Designing a minibinder for the Gloeobacter protein Gll0992

Target sequence: MKAPRRRAVAMLGSLLTAALLARTGDAQTTVPPKDKAIVLSLQKGGYVLFWRHPKTDPAQADTDTLNLDNIKAQRQLTAEGRSQAKATGESMRALSIPIGKVISSKYSRATEAAQLAGFANAELSLDVSEPQNVPPLEARRRAAELRKLLATKPAAGTNTLIVGHRPNLQDVAGKEFADVAEGEIVVFEPAGGQDFKPVARIPFESWAQWSAK

Starting binder: MLSEEEKRRIRREMSRLQRARYRFFFEQLEAVEEEGDEEGVTEAAEAIDAVYTIVQPILNRLMRRVEELLDDD

Predicted starting complex, target first:
């Protein structure tokens, strides 16, 4: 009886491997040549993805920053921004990019983006929340915590996704990120200790292109 | 009566004020830290933090008041 069981396990393993390779191969053929290397890297996992929330209305401001439950008083995603969040999540799934841990700012524009992308169980954290409305020493504390997150290796075979804001990234990774666009994902490779390095910047338009049919 | 364009302009200026407040206090903290005296830097950083803590809720209340007036117009 053991011989049939061993053959069945080997065949299941082979079918799962073939299905995975077929799926990644199909998705890879729709990715432009310039993007194939980063997509292959993300499919393997091991990266920390910092996602600046998608499009918002620049004429809105955060006006009740002591009470994050007052969603009406926060700058919101536009209809376009909500569509961008959905498309980004769909593209990650279509490319079989493994997302493990998801950490989101407590601001609704970030939590809603995570939810619309398909990440309903994101961990909400002040550490990646908008720092522009907190005392400078608290903003520094948040930057130190984000540095630790960017330096932390994800669970094997997965990527960590962080949904946050431009000043979070600028405070930790430097002024070269002062122009990170809404909806852009910056990919970091943890390098041990408190070290990390940026390896790619993926604008929303790339995710849209990769999921286009 | 304010036009919709004028309301949008006022809201953009409120956003600019919020960002300017953050940049101002963060830059003051950076400037103090560049001076290199550890004990003096800590005291000055705490003072900057305390001033920001007073200013932040006042500005937020002002901005909420302006938004209410724009909604009533």
């Amino acid at each position: 009886m053991k011989a049939p069981r061993r053959r069945a396990v080997a065949m299941l393993g082979s079918l799962l491997t073939a299905a995975l390779l077929a799926r990644t191969g199909d998705a890879q053929t729709t990715v432009p040549p310039k993007d194939k290397a980063i997509v292959l890297s993300l499919q393997k996992g091991g990266y920390v993805l910092f996602w600046r929330h998608p499009k918002t209305d620049p004429a809105q401001a955060d006006t009740d920053t002591l009470n994050l439950d007052n969603i009406k008083a926060q700058r919101q995603l536009t209809a376009e921004g909500r569509s961008q969040a959905k498309a980004t999540g769909e593209s990650m799934r279509a490319l079989s990019i493994p997302i493990g841990k998801v950490i989101s700012s407590k601001y609704s524009r970030a939590t809603e983006a995570a939810q619309l992308a398909g990440f309903a169980n994101a961990e909400l954290s002040l550490d990646v929340s908008e720092p522009q409305n907190v005392p400078p020493l608290e903003a520094r504390r948040r930057a130190a915590e984000l540095r630790k997150l960017l330096a932390t290796k994800p669970a094997a075979g997965t990527n960590t996704l962080i949904v946050g804001h431009r000043p979070n990234l600028q405070d930790v990774a430097g002024k070269e990120f002062a122009d990170v666009a809404e909806g852009e994902i910056v990919v970091f490779e943890p390098a041990g200790g408190q070290d990390f390095k940026p390896v790619a910047r993926i604008p929303f338009e790339s995710w849209a292109q990769w999921s286009a049919k | 009566m304010l036009s919709e364009e004028e309301k949008r302009r006022i809201r953009r200026e409120m956003s600019r004020l919020q960002r300017a407040r953050y940049r101002f206090f963060f830059e003051q903290l950076e400037a103090v830290e560049e001076e290199g005296d550890e004990e003096g830097v800590t005291e000055a950083a705490e003072a900057i933090d305390a001033v920001y803590t007073i200013v932040q809720p006042i500005l937020n209340r002002l901005m909420r008041r302006v938004e209410e007036l724009l909604d009533d117009d």

The binder's 73 residues form two helices. They face a site on Gll0992 made of an aspartate-rich loop from Asp57 to Leu66 and a second loop, Pro131 to Pro135, that leads into a helix bearing Pro136, Leu137 and Arg140. Every structure and outcome here is computed, and nothing has been measured. Each variant is built on and compared with the template, the best design so far.

1. What is the net effect on binding of Gln18Arg + Phe26Met? Result: a predicted gain. In helix 1, Gln18 hydrogen-bonds to the target's Asn133 and Asp62 backbone, whereas Arg18 only grazes that region. Flexible Met26 keeps Phe26's contact with target Ala139 and trades Asp171 for Pro136, plausibly a better nonpolar partner. Binder Arg8 gains a salt bridge to Asp57, while Arg64 loses its contacts. Neither swap can take sole credit, and both enter the template.

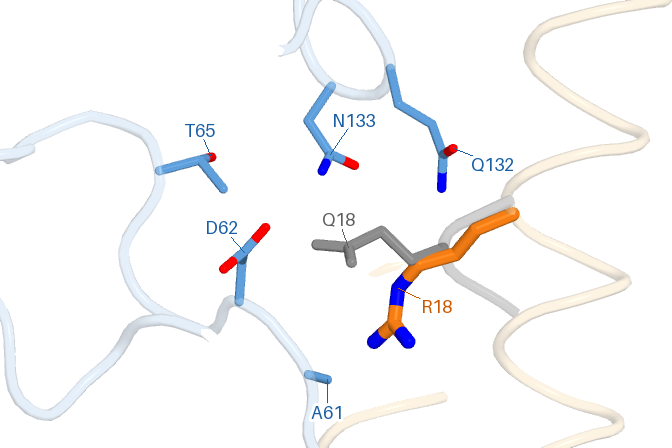
Gln18Arg near Asp62 and Asn133, with the old side chain gray, the new one orange and target residues blue. Throughout, dashed lines are the polar contacts of just the one model drawn; only those that persist from model to model count as bonds in the text.

2. How does Ser15Gly rate as a modification? Result: most likely neutral for predicted binding. Ser15 in helix 1 only brushes the target's Pro58, and glycine makes no lasting contact, so little seems to be lost. The template keeps serine.

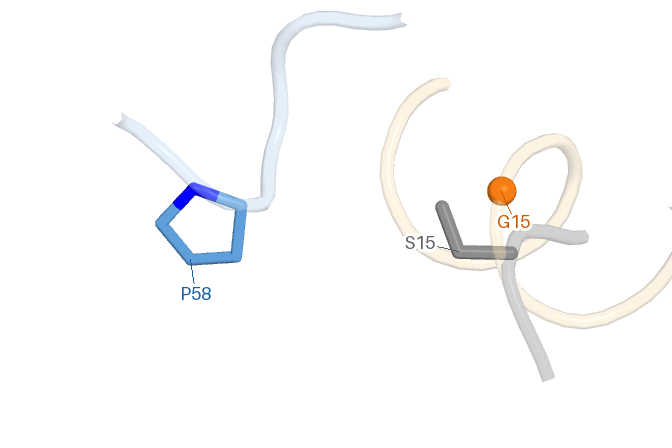
Ser15Gly beside target Pro58.

3. Could Phe25Met + Glu33Arg cost the binder some grip? Result: yes, the predicted grip loosens sharply. In the template's first helix, Phe25 rests on the target's Pro136 and Glu33 forms a salt bridge with Arg140. The variant cannot be placed reliably, so its contacts are unknown. Losing a ring against proline could hurt, as could setting arginine against arginine. Both swaps are dropped.

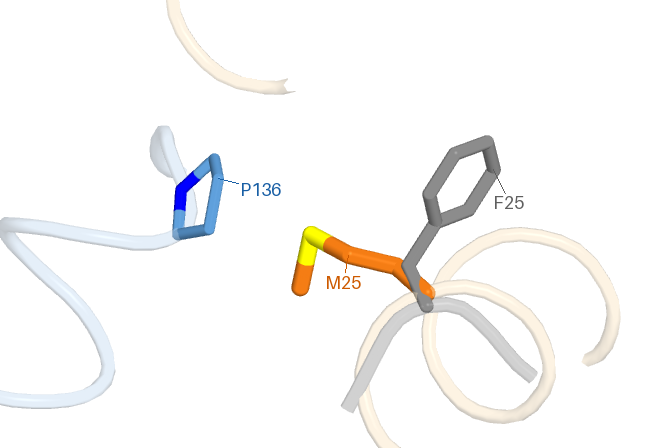
Phe25Met with target Pro136.

4. What happens to binding with Ile48Val + Arg64Gln? Result: it is predicted to stay put. In helix 2, shortening Ile48 removes only a glancing touch on the target's Pro136, and neither residue at 64 holds a steady contact. The template stands.

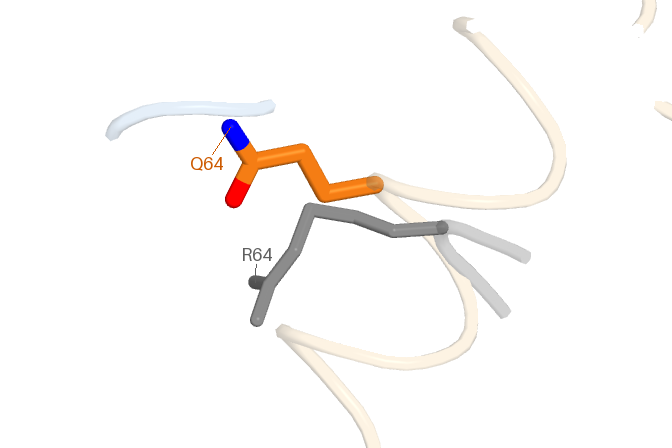
Arg64Gln, with no target residue close enough to draw.

5. What is the net effect of Glu33Asp + Asp49Thr? Result: a predicted loss in binding. Asp33 still pairs with the target's Arg140 but no longer packs against it. In helix 2, Thr49 touches Pro136 and Leu137 but lacks Asp49's hydrogen bond to the Leu137 backbone. A carboxylate suits the exposed amides at the start of a helix, so that loss may matter, although the shorter side chain at 33 may contribute. A new salt bridge from binder Arg23 to Asp171 does not rescue the pair, which is discarded.

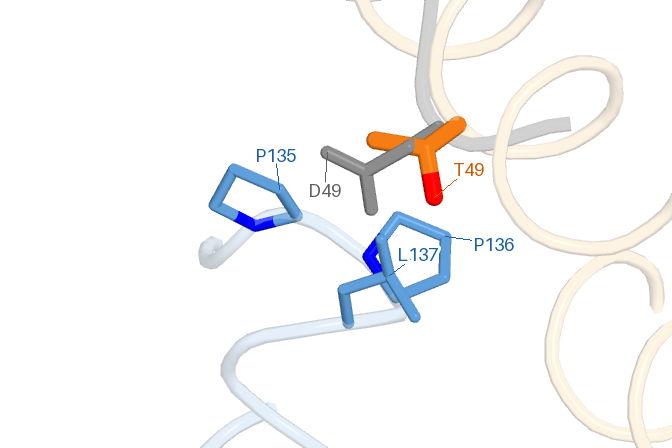
Asp49Thr beside target Pro135, Pro136 and Leu137.

6. How should we rate Arg11Leu + Glu46Trp? Result: probably neutral in the prediction. Leu11 in helix 1 retains only a trace of arginine's contact with the target's Ala59, while Trp46 in helix 2 packs against Leu137, which glutamate hardly reached. Binder Tyr52 loses its hydrogen bond to the Val134 backbone. Gains and losses may cancel, and neither swap is kept.

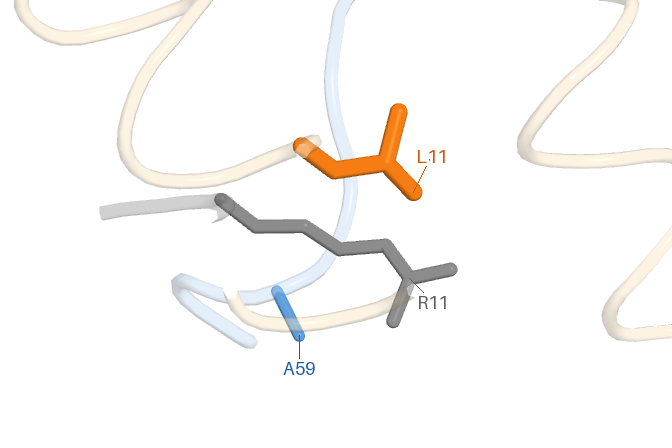
Arg11Leu next to target Ala59.

7. Might Arg11Leu + Tyr52Thr weaken the hold? Result: no, the modelled hold stays about the same. Tyr52 in helix 2 lies along the target's Val134, Pro135 and Pro136, whereas little threonine reaches only Pro135. Leu11 again just skims Ala59. Binder Arg18 now meets Asn133 and Arg23 pairs with Asp171, perhaps compensating. The template is unchanged.

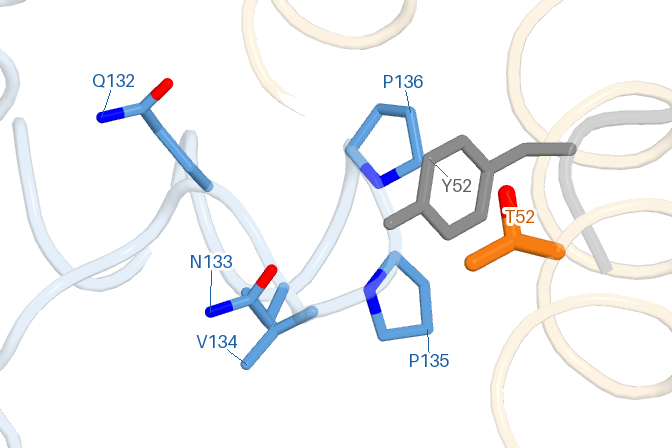
Tyr52Thr along target Gln132 to Pro136.

8. Where does binding go with Arg11Phe + Tyr52Asn? Result: the prediction hardly moves. Phe11 spreads over the target's Ala59, Gln60 and Ala61, but Asn52 has no steady partner, and binder Asp49 loses its backbone hydrogen bond. The wider contact at 11 and an Arg23 bridge to Asp171 may offset this. Tyr52 looks replaceable despite its broad footprint, though neither swap is adopted.

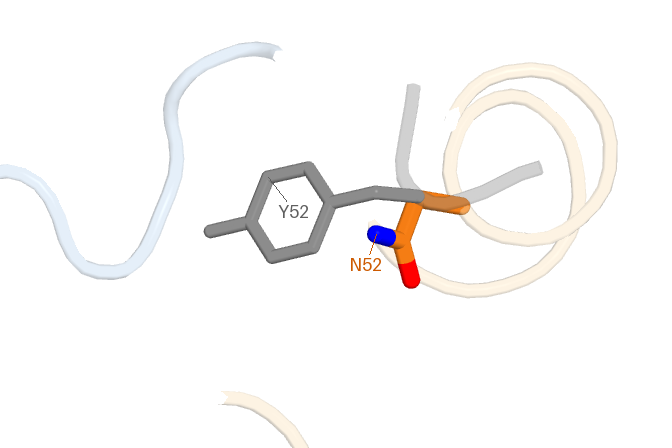
Tyr52Asn, with the old binder laid onto the new pose and no target residue near enough to draw.

9. What is the overall effect of Arg11His + Arg18Val? Result: a loss in expected binding. In the template, Arg11 rests on the target's Ala59 and Arg18 lightly touches Ala61, Gln132 and Asn133. The variant yields no trustworthy pose. Since position 11 has accepted leucine and phenylalanine, suspicion falls on valine, which is short, nonpolar and poor in helices, but histidine is not cleared. Both arginines stay.

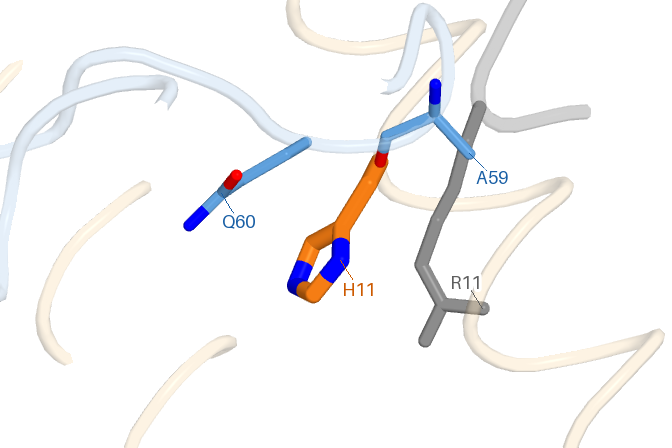
Arg11His near target Ala59 and Gln60.

10. How does Tyr22His rate? Result: most likely beneficial to predicted binding. Like tyrosine, His22 in helix 1 packs against the target's Pro131 and Gln132 and hydrogen-bonds to Asp171. It gives up Ala139 but adds a hydrogen bond to the Pro131 backbone, suggesting that a smaller polar ring fits this spot better. This lone swap earns the credit and joins the template.

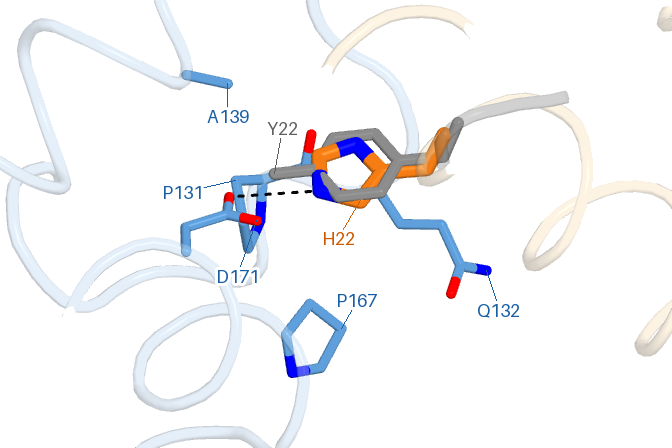
Tyr22His among target Pro131, Gln132, Ala139 and Asp171.

11. Could Arg23Ser + Tyr52Phe loosen the grip? Result: no, the computed grip stays much as before. Ser23 in helix 1 forfeits only a faint touch on the target's Gln170. Phe52 covers Asn133 through Pro136 without tyrosine's hydrogen bond to Val134, so the hydroxyl seems dispensable. Neither swap is carried forward.

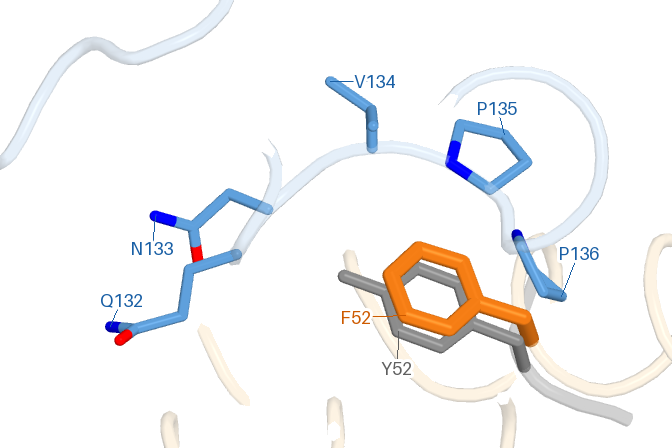
Tyr52Phe against target Gln132 to Pro136.

12. What becomes of binding with Arg8Phe + Tyr52Pro? Result: it is predicted to fall steeply. Phe8 in helix 1 lies against the target's Pro58 and Ala59 but cannot replace the salt bridge to Asp57. Pro52 touches only Pro136, and binder Gln56 loses its hydrogen bond to the Asn133 backbone. Other small residues were tolerated at 52, so proline's distortion of helix 2 is a likelier cause than its size, though Phe8 may share the blame. Both are rejected.

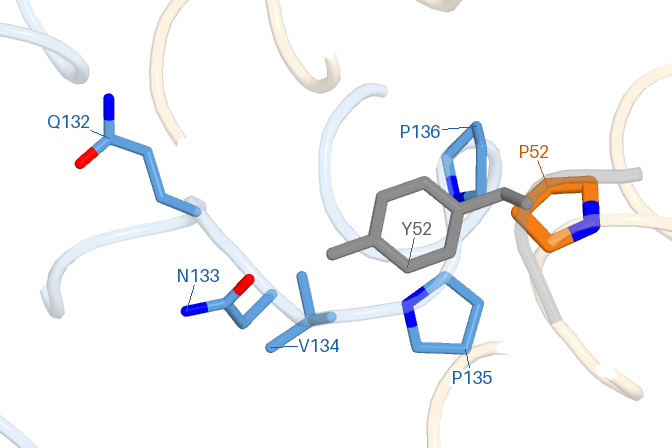
Tyr52Pro beside target Gln132 to Pro136.

13. What is the net effect of Arg8Gln + Leu29Tyr? Result: a large predicted loss in binding. Gln8 removes the charge that pairs with the target's Asp57. Leu29, in helix 1, nestles against Pro136, Leu137 and Arg140, where tyrosine may be too bulky. With no dependable pose for the variant, that remains conjecture, and the template stays.

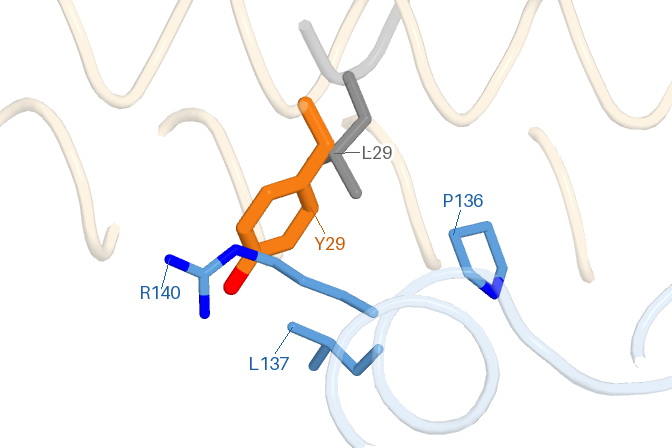
Leu29Tyr facing target Pro136, Leu137 and Arg140.

14. How do we rate Arg8Asn + Arg12Asn? Result: probably neutral for modelled binding. The salt bridge to the target's Asp57 disappears, Asn8 scarcely reaches Ala59, and Asn12 gives up the contacts with Pro58 and Ala59. This end of helix 1 thus seems forgiving, which points toward Pro52 and Tyr29 in the two preceding variants. The template keeps its arginines.

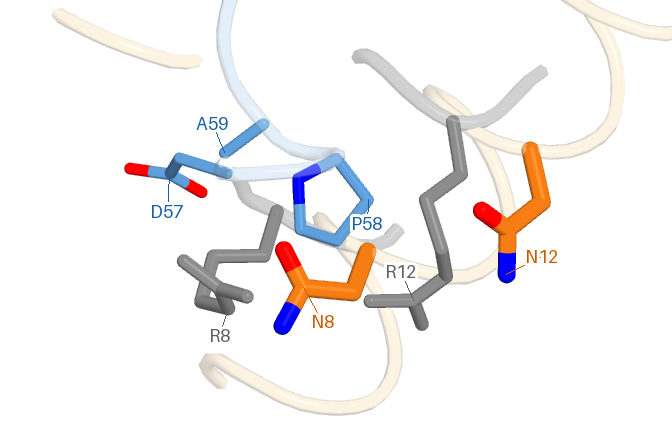
Arg8Asn + Arg12Asn near target Asp57, Pro58 and Ala59.

15. Could Ser15Thr + Arg64Gln cost some grip? Result: no, the predicted grip tightens greatly. Thr15 only skims the target's Gln60 and Ala61. Where Arg64 had no steady partner, Gln64 packs against Thr63 and Asp64, hydrogen-bonding to the former's backbone and to the latter. Binder Met14 and Ala45 gain contacts with Ala61 and Leu137, although His22 loses its hydrogen bonds and Arg19 nears the like-charged Arg75. Because Arg64Gln brought no gain in variant 4, the benefit may depend on Thr15, His22 or keeping Ile48. Both swaps enter the template.

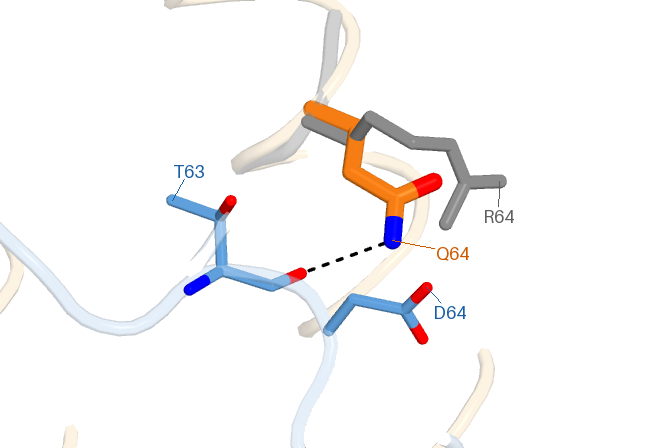
Arg64Gln with target Thr63 and Asp64, the old binder laid onto the new pose.

Variant 15 is the best overall, with a confidently modelled interface and far better predicted binding than the start. It carries Ser15Thr + Gln18Arg + Tyr22His + Phe26Met + Arg64Gln.

Final binder: MLSEEEKRRIRREMTRLRRARHRFFMEQLEAVEEEGDEEGVTEAAEAIDAVYTIVQPILNRLMQRVEELLDDD

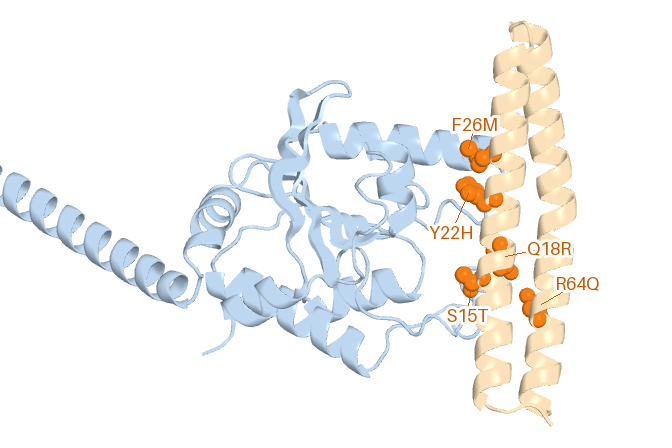
The whole final complex, target pale blue and binder pale orange, with side chains that differ from the start as orange spheres.

So what does this target want? The predictions favor nonpolar binder side chains around its Pro136 and Leu137, here Phe25, Met26 and Leu29, flanked by Glu33 pairing with Arg140 and Asp49 bonding to the Leu137 backbone. They favor a compact polar ring at binder position 22 and a long polar side chain at 18. Along helix 2, the amides of Gln56, Asn60 and Gln64 suit the target's Thr63 to Leu66 loop, with threonine at 15 accompanying them. Binder positions 8, 11 and 12 appear more forgiving, and 52 accepts rings or small polar residues.

The predictions argue against proline at 52, tyrosine at 29, valine at 18, a positive charge at 33, and giving up Phe25 or Asp49. Each of these was tried alongside another swap, so each warning remains an inference.